The target was a regulatory LuxR family protein from Pantoea, or possibly one domain of it: MELKSTQGKKVYLTEQELSLSWLFMTGMTVNQIAYQMASPVHVIYYLKQKIMQKVGVRNNSEFILWLIHLRK

The starting binder was an antibody Fv: VH: EVQLVQSGAEVKKPGSSVKVSCKASGGSFSDAIFSWVRQAPGQGLEWMGVIQVMSGRTDYAQKFQGRVTITADESTSTAYMELSSLRSEDTAVYYCARERFILNPSTLAYWGQGTLVTVSS VL: NFMLTQPHSVSESPGKTVTISCTRSSGSIRRGFVQWYQQRPGSAPTTVIYRNSNRASGVPDRFSGSIDSSSNSASLTISGLKTEDEADYYCQSYDQNSSAYVFGGGTKLTVL

The predicted pose of the binder on its target:
Amino acid sequence: MELKSTQGKKVYLTEQELSLSWLFMTGMTVNQIAYQMASPVHVIYYLKQKIMQKVGVRNNSEFILWLIHLRK
Amino acid sequence: EVQLVQSGAEVKKPGSSVKVSCKASGGSFSDAIFSWVRQAPGQGLEWMGVIQVMSGRTDYAQKFQGRVTITADESTSTAYMELSSLRSEDTAVYYCARERFILNPSTLAYWGQGTLVTVSS
Amino acid sequence: NFMLTQPHSVSESPGKTVTISCTRSSGSIRRGFVQWYQQRPGSAPTTVIYRNSNRASGVPDRFSGSIDSSSNSASLTISGLKTEDEADYYCQSYDQNSSAYVFGGGTKLTVL
Repeated sequence: MELKSTQGKKVYLTEQELSLSWLFMTGMTVNQIAYQMASPVHVIYYLKQKIMQKVGVRNNSEFILWLIHLRK
Repeated sequence: EVQLVQSGAEVKKPGSSVKVSCKASGGSFSDAIFSWVRQAPGQGLEWMGVIQVMSGRTDYAQKFQGRVTITADESTSTAYMELSSLRSEDTAVYYCARERFILNPSTLAYWGQGTLVTVSS
Repeated sequence: NFMLTQPHSVSESPGKTVTISCTRSSGSIRRGFVQWYQQRPGSAPTTVIYRNSNRASGVPDRFSGSIDSSSNSASLTISGLKTEDEADYYCQSYDQNSSAYVFGGGTKLTVL
């Protein structure tokens, strides 16, 4: 899926990356997501950091705000 | 292609420390996730811990918590494992392994050649 | 915290089929993907199967992996056995409770 970063650059999120992003938006912790996806915690943390890097956000608060604006 | 080359064999005395290096080439080092796995002579594989290079986040097996430190140096593309307070039962071949991440979580897809650490008086 | 139990050794004749089991002691086998590694004497392990049933690149299709919820186990099946398949085989999974990778004890495959 093609989207815009916080700096207006094109970014592409896979279906898996977008689904993971929405799980974070619903308030699930890394641990809860890891449990639900039957995956190691470090894998979920890594995926979160890669997505945040792609979209140009520095912390969880900026990430959630970016996702909220995206839904609009 | 990802390749992992480890430092050479070491002979250590009980109570000392060892630091094994794992130089990576191929792929993005900052995206790498490395595990360290050891194998005592005639024994099975034993997972020691993992590092995510990008964040520096580590997780250690409970057995090694407090004795193992896993680090990475982006400037040299090298991961390290340091084991302290060595005992004779720490004699083993120590492997570094890199996860093949995107669609294969928890898969140790690339392995170094192993480093024999012998702990003897 | 769970253990993965493998038979210590298995043997079979060339051309035959062998199955190596990997039984999870607690919690469901489905709560962590199972990998299988092959290790020949003096060599580092190499990946054979990942995510329960996917063959790693270059692995012959006579190697297959599966999981079974009723026995709470994973299986590595090798058909058309060749002498080159003689090696140690390890299963591996992830333990959410301890944040640790767990290896089975290993199975020595002898091809006679």

The site comprised the target's helical residues Ala34 to Met37, a loop from Ala38 to Pro40, and a helical surface from Val41 to Gln53, together with Gln16. Target residues carry no prefix here, while H: and L: mark the antibody's heavy and light chains, each numbered sequentially. All structures and effects on binding were computed, and none was measured. Each candidate was compared with the incumbent, the best design up to that point.

The first candidate combined H:R57P in CDR-H2 with L:Y101V in CDR-L3 and was inferior by the score. Neither it nor the starting design could be placed reliably on the target, so contacts offered no explanation.

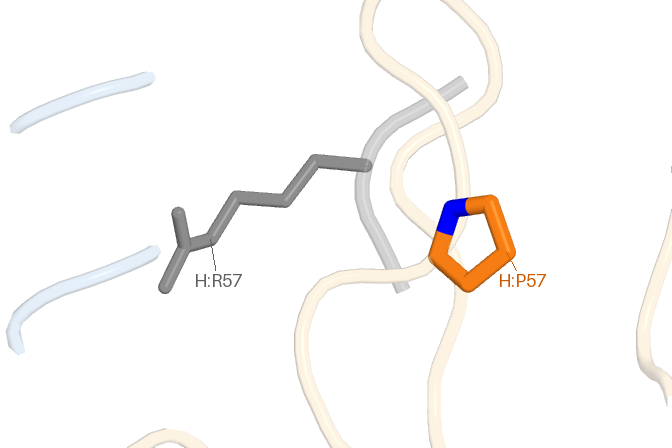
H:R57P, with the old binder laid onto the new pose, the old side chain gray and the new one orange; target residues, otherwise blue, are too distant to be drawn. These views use one predicted model apiece and draw its polar contacts as dashes; the discussion ignores those that don't recur across predictions.

Pairing H:N104G in CDR-H3 with L:Q96Y in CDR-L3 brought a predicted gain, and this candidate became the incumbent. A defined pose emerged, with the backbone of H:Gly104 hydrogen-bonded to Ser39. L:Tyr96 lay against Ala34, Tyr35, Ala38 and Ser39 and formed hydrogen bonds to the backbone of all but Tyr35. Small target side chains leave backbone accessible, which may have suited a flat ring with a hydroxyl, while glycine may have let CDR-H3 approach closely. The two effects could not be separated.

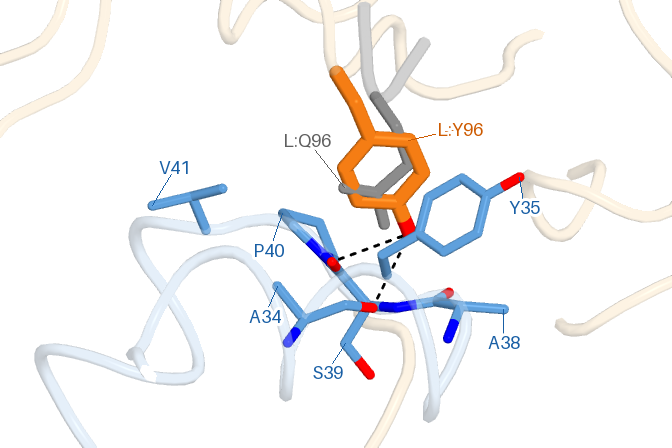
L:Q96Y beside target Ala34, Tyr35 and Ala38 to Val41.

H:E99W, in CDR-H3, caused a large predicted loss. The glutamate had hydrogen-bonded to His42, and with tryptophan the pose became uncertain. The bulky indole probably both deprived the histidine of a partner and crowded it.

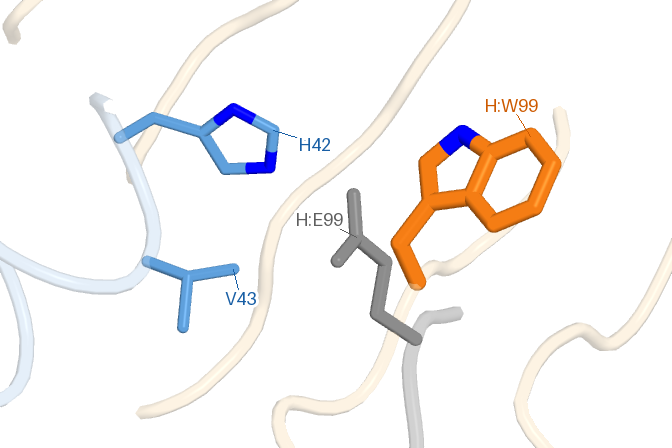
H:E99W with target His42 and Val43.

The CDR-H2 mutation H:V50G was inferior by the score. Valine had rested against His42, whereas glycine made no lasting contact. H:Arg57 now touched His42, and H:Gln52 lost its hydrogen bond to the Tyr46 backbone. Removing the side chain may have left a gap or loosened the loop.

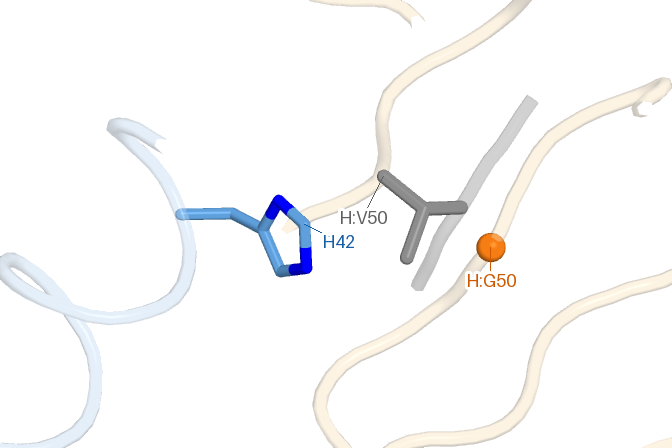
H:V50G with target His42.

With H:F101V in CDR-H3, the design was superior by the score, and the mutation was kept. Phenylalanine had contacted Val43, Tyr46 and Leu47, and valine retained the latter two. Since no contact was added, a compact hydrophobic side chain perhaps simply fitted this nonpolar patch with less strain.

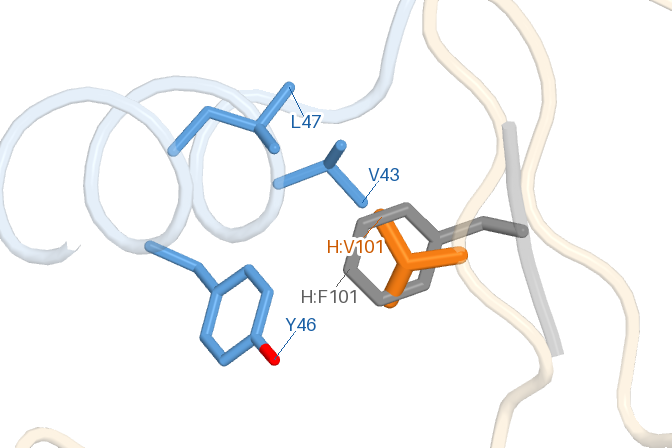
H:F101V among target Val43, Tyr46 and Leu47.

L:F33Y in CDR-L1 left the score essentially unchanged and was not adopted. Either ring leaned on Ala38, and the added hydroxyl found no partner on the target.

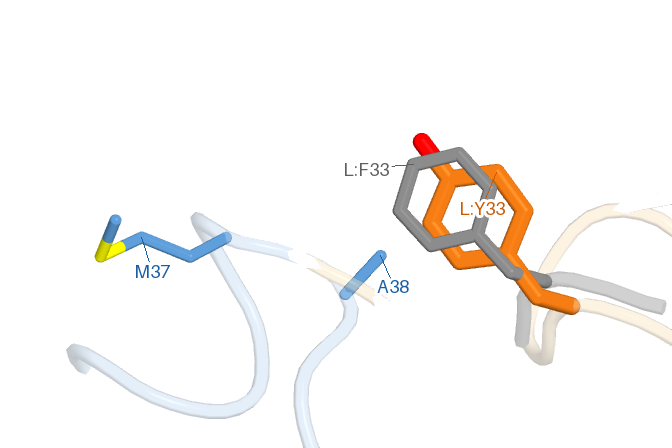
L:F33Y near target Met37 and Ala38.

A candidate carrying H:D31E and H:I33L in CDR-H1, along with L:Y101V, was far inferior by the score. H:Glu31 preserved both the backbone hydrogen bond to Tyr46 and the salt bridge with Lys50. H:Leu33 stayed on Tyr46 but lost His42, while H:Leu103 gained contact with Leu47. L:Tyr101 had packed against Pro40 and His42 and hydrogen-bonded to the latter, and valine did none of this. Weakened support for His42 was a plausible cause, although no single mutation could be blamed.

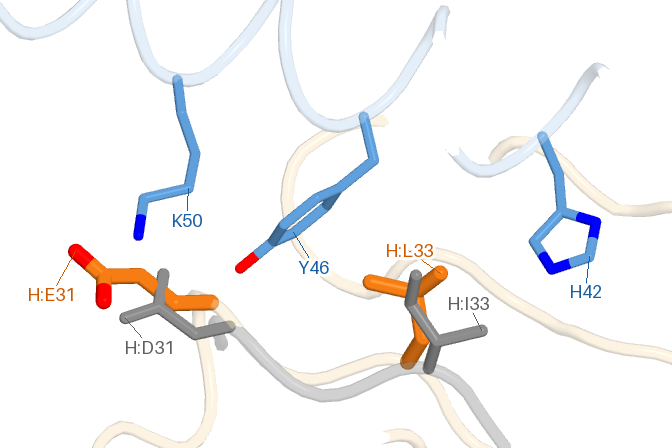
H:D31E and H:I33L with target His42, Tyr46 and Lys50.

H:R57K produced neither a predicted gain nor a loss, so arginine stayed. Both long side chains lay along Tyr45, suggesting that this contact did not require the guanidinium group.

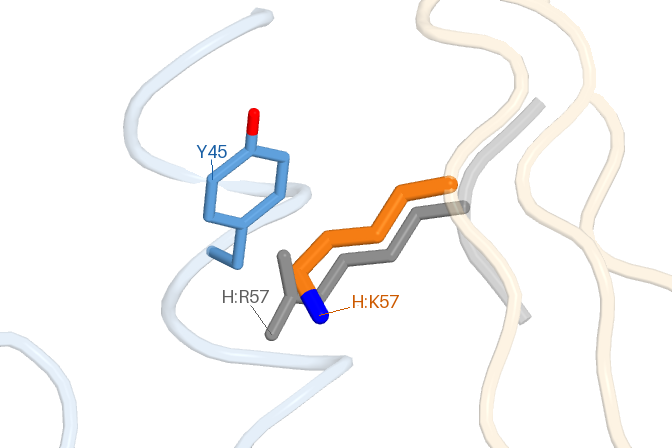
H:R57K beside target Tyr45.

Together, H:S106R in CDR-H3 and L:R30H and L:R31W in CDR-L1 gave a large predicted loss. The antibody took a different pose, in which H:Arg106 hydrogen-bonded to Gln36, whereas serine had only grazed Val43. L:Arg30 had brushed Ala38, and L:Arg31 had packed against Tyr35 and hydrogen-bonded to its backbone and side chain. Neither replacement kept a stable contact. Losing the hold on Tyr35 may have mattered, but the changed pose obscured individual effects.

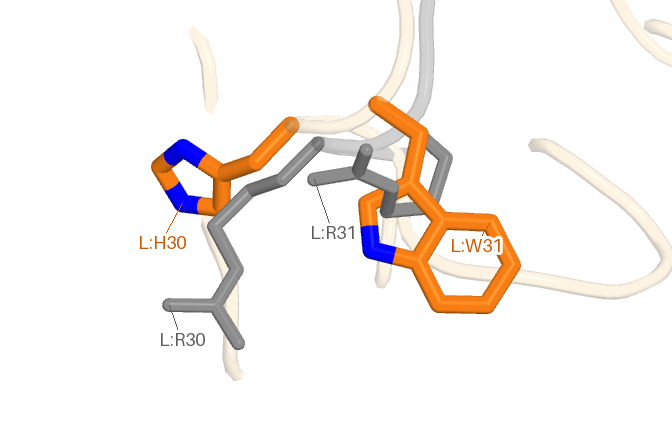
L:R31W and L:R30H, with the old binder laid onto the new pose and no target residue near enough to be drawn.

The combination of H:Q52F and H:M54D in CDR-H2 with L:F33Y was markedly inferior by the score, and no dependable pose remained. H:Gln52 had touched His42 and Tyr46 and hydrogen-bonded to their backbones, and H:Met54 had lain against Tyr46, Gln49 and Lys50. Because L:F33Y alone had been neutral, suspicion fell on the heavy chain: a rigid ring close to the helix, a short charged group in place of methionine, or both.

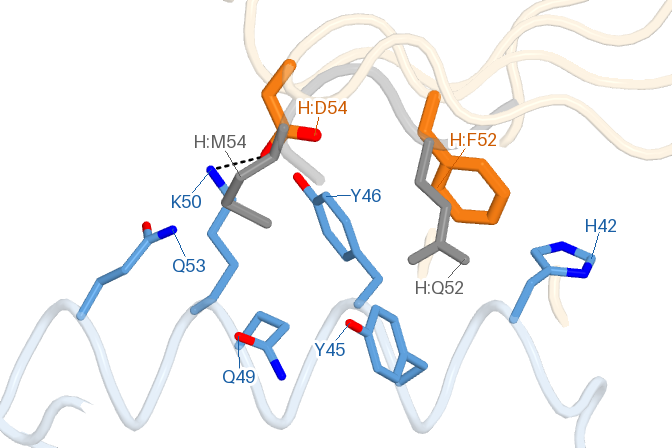
H:Q52F and H:M54D with target His42, Tyr45, Tyr46, Gln49, Lys50 and Gln53.

H:L103I in CDR-H3 scored level with the incumbent and was set aside. Both isomers contacted Gln16, so the position of the branch seemed unimportant.

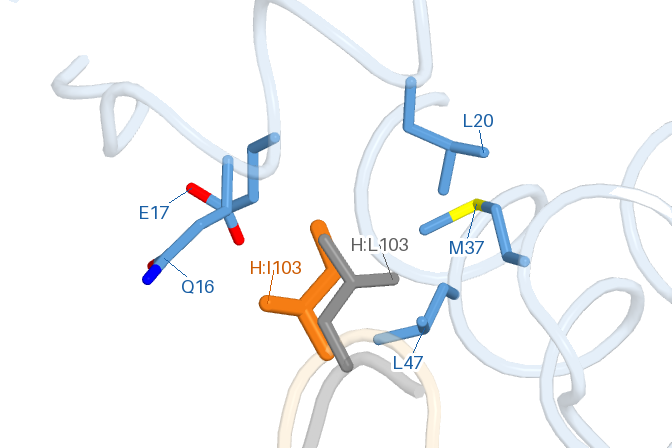
H:L103I with target Gln16, Glu17, Leu20, Met37 and Leu47.

When H:E99H accompanied H:L103I, the result was a predicted loss. H:Ile103 still met Gln16, but H:His99 only skimmed His42, which the glutamate had both packed against and hydrogen-bonded. L:Tyr96 also lost its bond to the Ala34 backbone. Given the neutrality of H:L103I alone, H:E99H was the likely cause. As with the tryptophan variant, the inference was that a carboxylate better suited the target's imidazole.

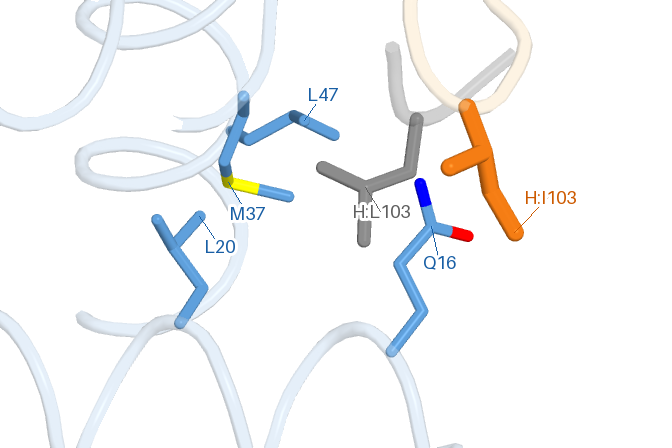
H:L103I with target Gln16, Leu20, Met37 and Leu47.

H:Q52Y with H:G104T proved far inferior by the score. Tyrosine reached Tyr45, Tyr46 and Gln49 but gave up glutamine's hydrogen bonds to the helix backbone. H:Asp31 lost its bond to Tyr46, and H:Met54 came away from Tyr46 and Lys50. Threonine replaced glycine's backbone bond with hydrogen bonds to Gln16 and Ser39, and both it and L:Tyr94 packed against Ser39. An aromatic residue at H:52 had again accompanied a large predicted loss, perhaps by displacing its neighbours, though it was never tested alone.

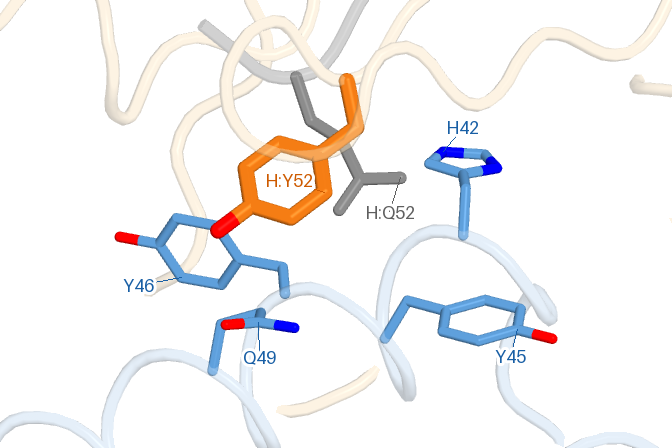
H:Q52Y with target His42, Tyr45, Tyr46 and Gln49.

L:G32A in CDR-L1 yielded a predicted gain and was carried forward. Neither residue engaged the target steadily, and L:Tyr96 lost its hydrogen bond to the Ala38 backbone, so the contacts did not explain the result. Alanine restricts backbone motion and might have steadied the loop.

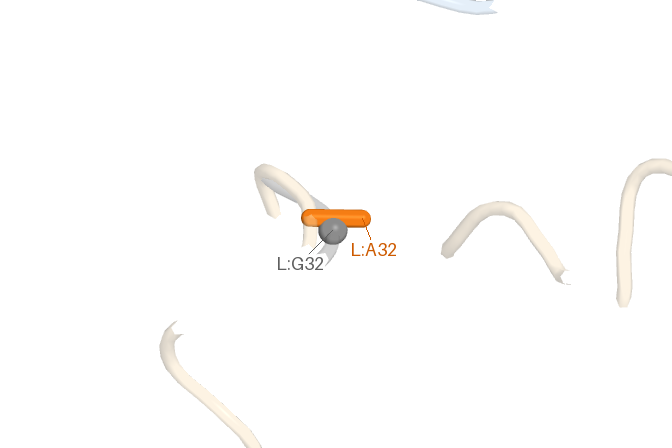
L:G32A, with no target residue close enough to be drawn.

H:V50S made no appreciable difference to the score, and valine was retained. Serine reduced the contact with His42 to a light touch. H:Gln52 and H:Glu99 also stopped packing there, while H:Arg57 reached His42 and L:Tyr96 reached Val41. The bond from H:Gln52 to the Tyr46 backbone disappeared, as it had with glycine, so its absence was unlikely to explain the earlier predicted loss by itself. Even a small side chain apparently sufficed at H:50.

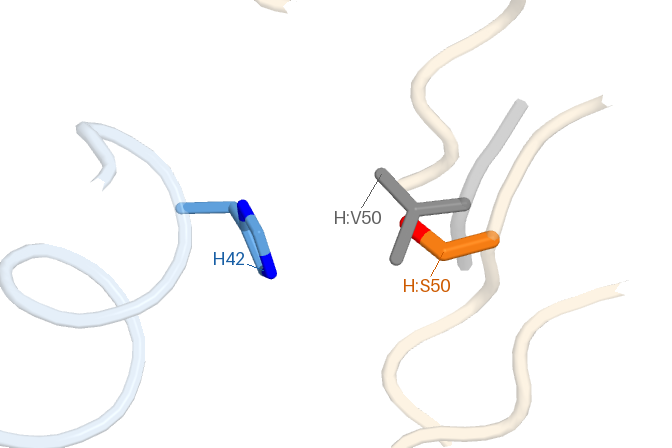
H:V50S with target His42.

A candidate joining H:Q52I and H:D59Y in CDR-H2 to H:P105S in CDR-H3 was superior by the score and replaced the incumbent. Isoleucine gave up the hydrogen bond to the Tyr46 backbone but added Tyr45 to the contacts with His42 and Tyr46. Where aspartate had scarcely reached His42, H:Tyr59 covered Val41, His42 and Tyr45. H:Ser105 lightly touched Ser39 and Val43, whereas proline had made no persistent contact. H:Val101 picked up Val43, and H:Leu103 ceased to pack against Gln16 and Met37. Broader nonpolar coverage of the helix may have been responsible, but credit belonged to the mutations as a set.

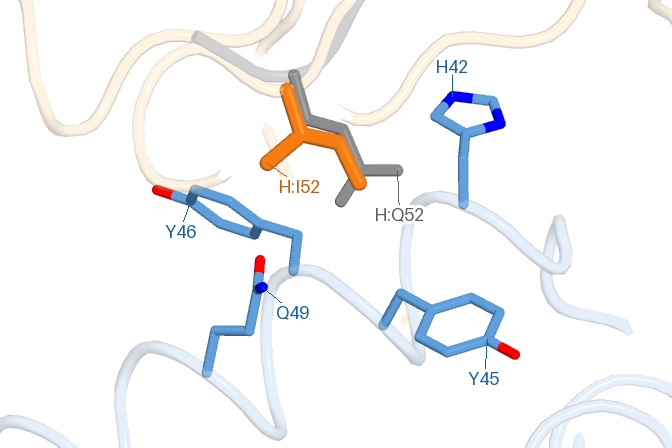
H:Q52I with target His42, Tyr45, Tyr46 and Gln49.

H:I52S was neutral by the score and was not kept. Of isoleucine's contacts with His42, Tyr45 and Tyr46, only a marginal one with Tyr46 survived. This suggested that packing at H:52 was dispensable and had probably not driven the preceding predicted gain.

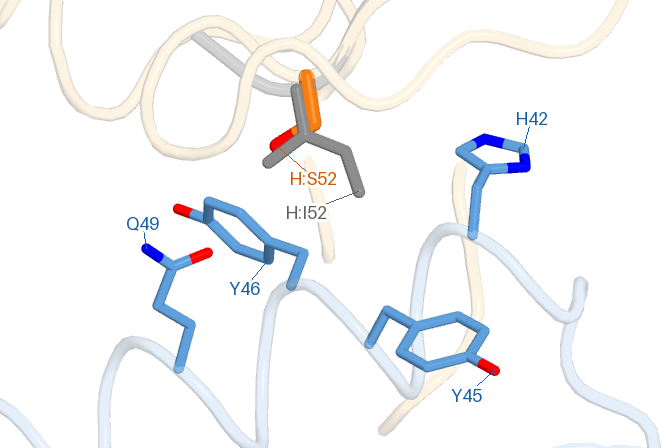
H:I52S with target His42, Tyr45, Tyr46 and Gln49.

After H:I33V the score was about the same, and the incumbent stood. Valine rested on Tyr46 as isoleucine had, so the extra carbon appeared to add little.

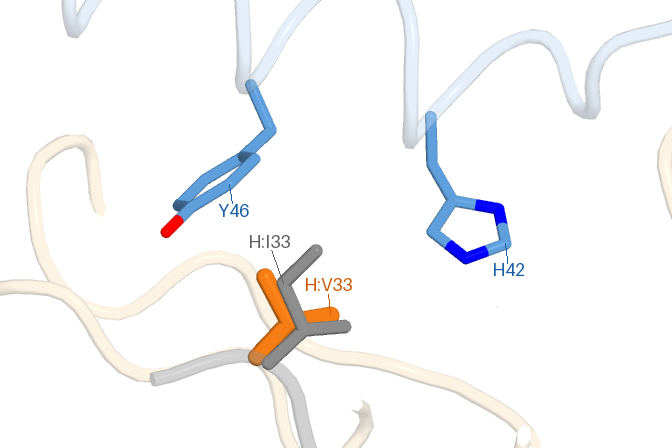
H:I33V with target His42 and Tyr46.

The best design of the series carried H:Q52I, H:D59Y, H:F101V, H:N104G, H:P105S, L:G32A and L:Q96Y. It was far superior to the start by the score, and its interface was predicted with confidence.

Its sequence was: VH: EVQLVQSGAEVKKPGSSVKVSCKASGGSFSDAIFSWVRQAPGQGLEWMGVIIVMSGRTYYAQKFQGRVTITADESTSTAYMELSSLRSEDTAVYYCARERVILGSSTLAYWGQGTLVTVSS VL: NFMLTQPHSVSESPGKTVTISCTRSSGSIRRAFVQWYQQRPGSAPTTVIYRNSNRASGVPDRFSGSIDSSSNSASLTISGLKTEDEADYYCQSYDYNSSAYVFGGGTKLTVL

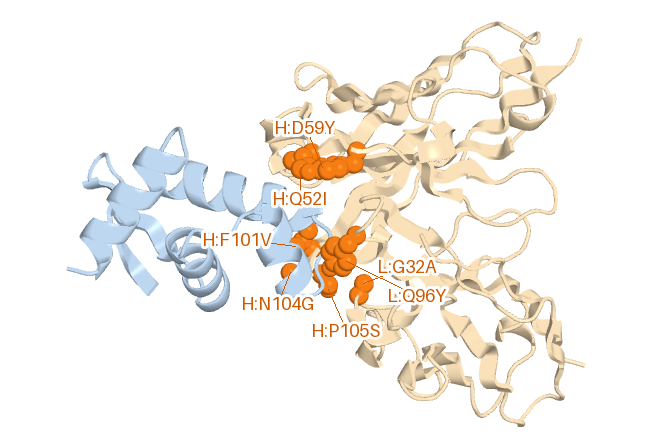
The whole final complex, with the target pale blue, the binder pale orange and the side chains that differ from the start as orange spheres.

The predictions favored a binder that surrounded His42, with hydrogen bonds from H:Glu99 and L:Tyr101 and packing from H:Val50, H:Ile52 and H:Tyr59. Along the same helix, they preferred valine to phenylalanine at H:101, against Val43, Tyr46 and Leu47. Tyr46 also met the H:Asp31 backbone and accepted isoleucine or valine at H:33, Tyr45 accepted arginine or lysine at H:57, and H:Met54 and H:Ser55 engaged Gln49. Around the target's loop and Tyr35, the favored arrangement had glycine at H:104, an aromatic ring at L:33, and L:Arg31, L:Tyr94 and L:Tyr96 combining packing with hydrogen bonds to the target's backbone. Alanine was preferred to glycine at L:32 despite making no steady contact.

The predictions disfavored tryptophan or histidine at H:99 and glycine at H:50. On the weaker evidence of combined mutations, they also argued against aromatic bulk at H:52, aspartate at H:54, valine at L:101 and giving up the arginine at L:31.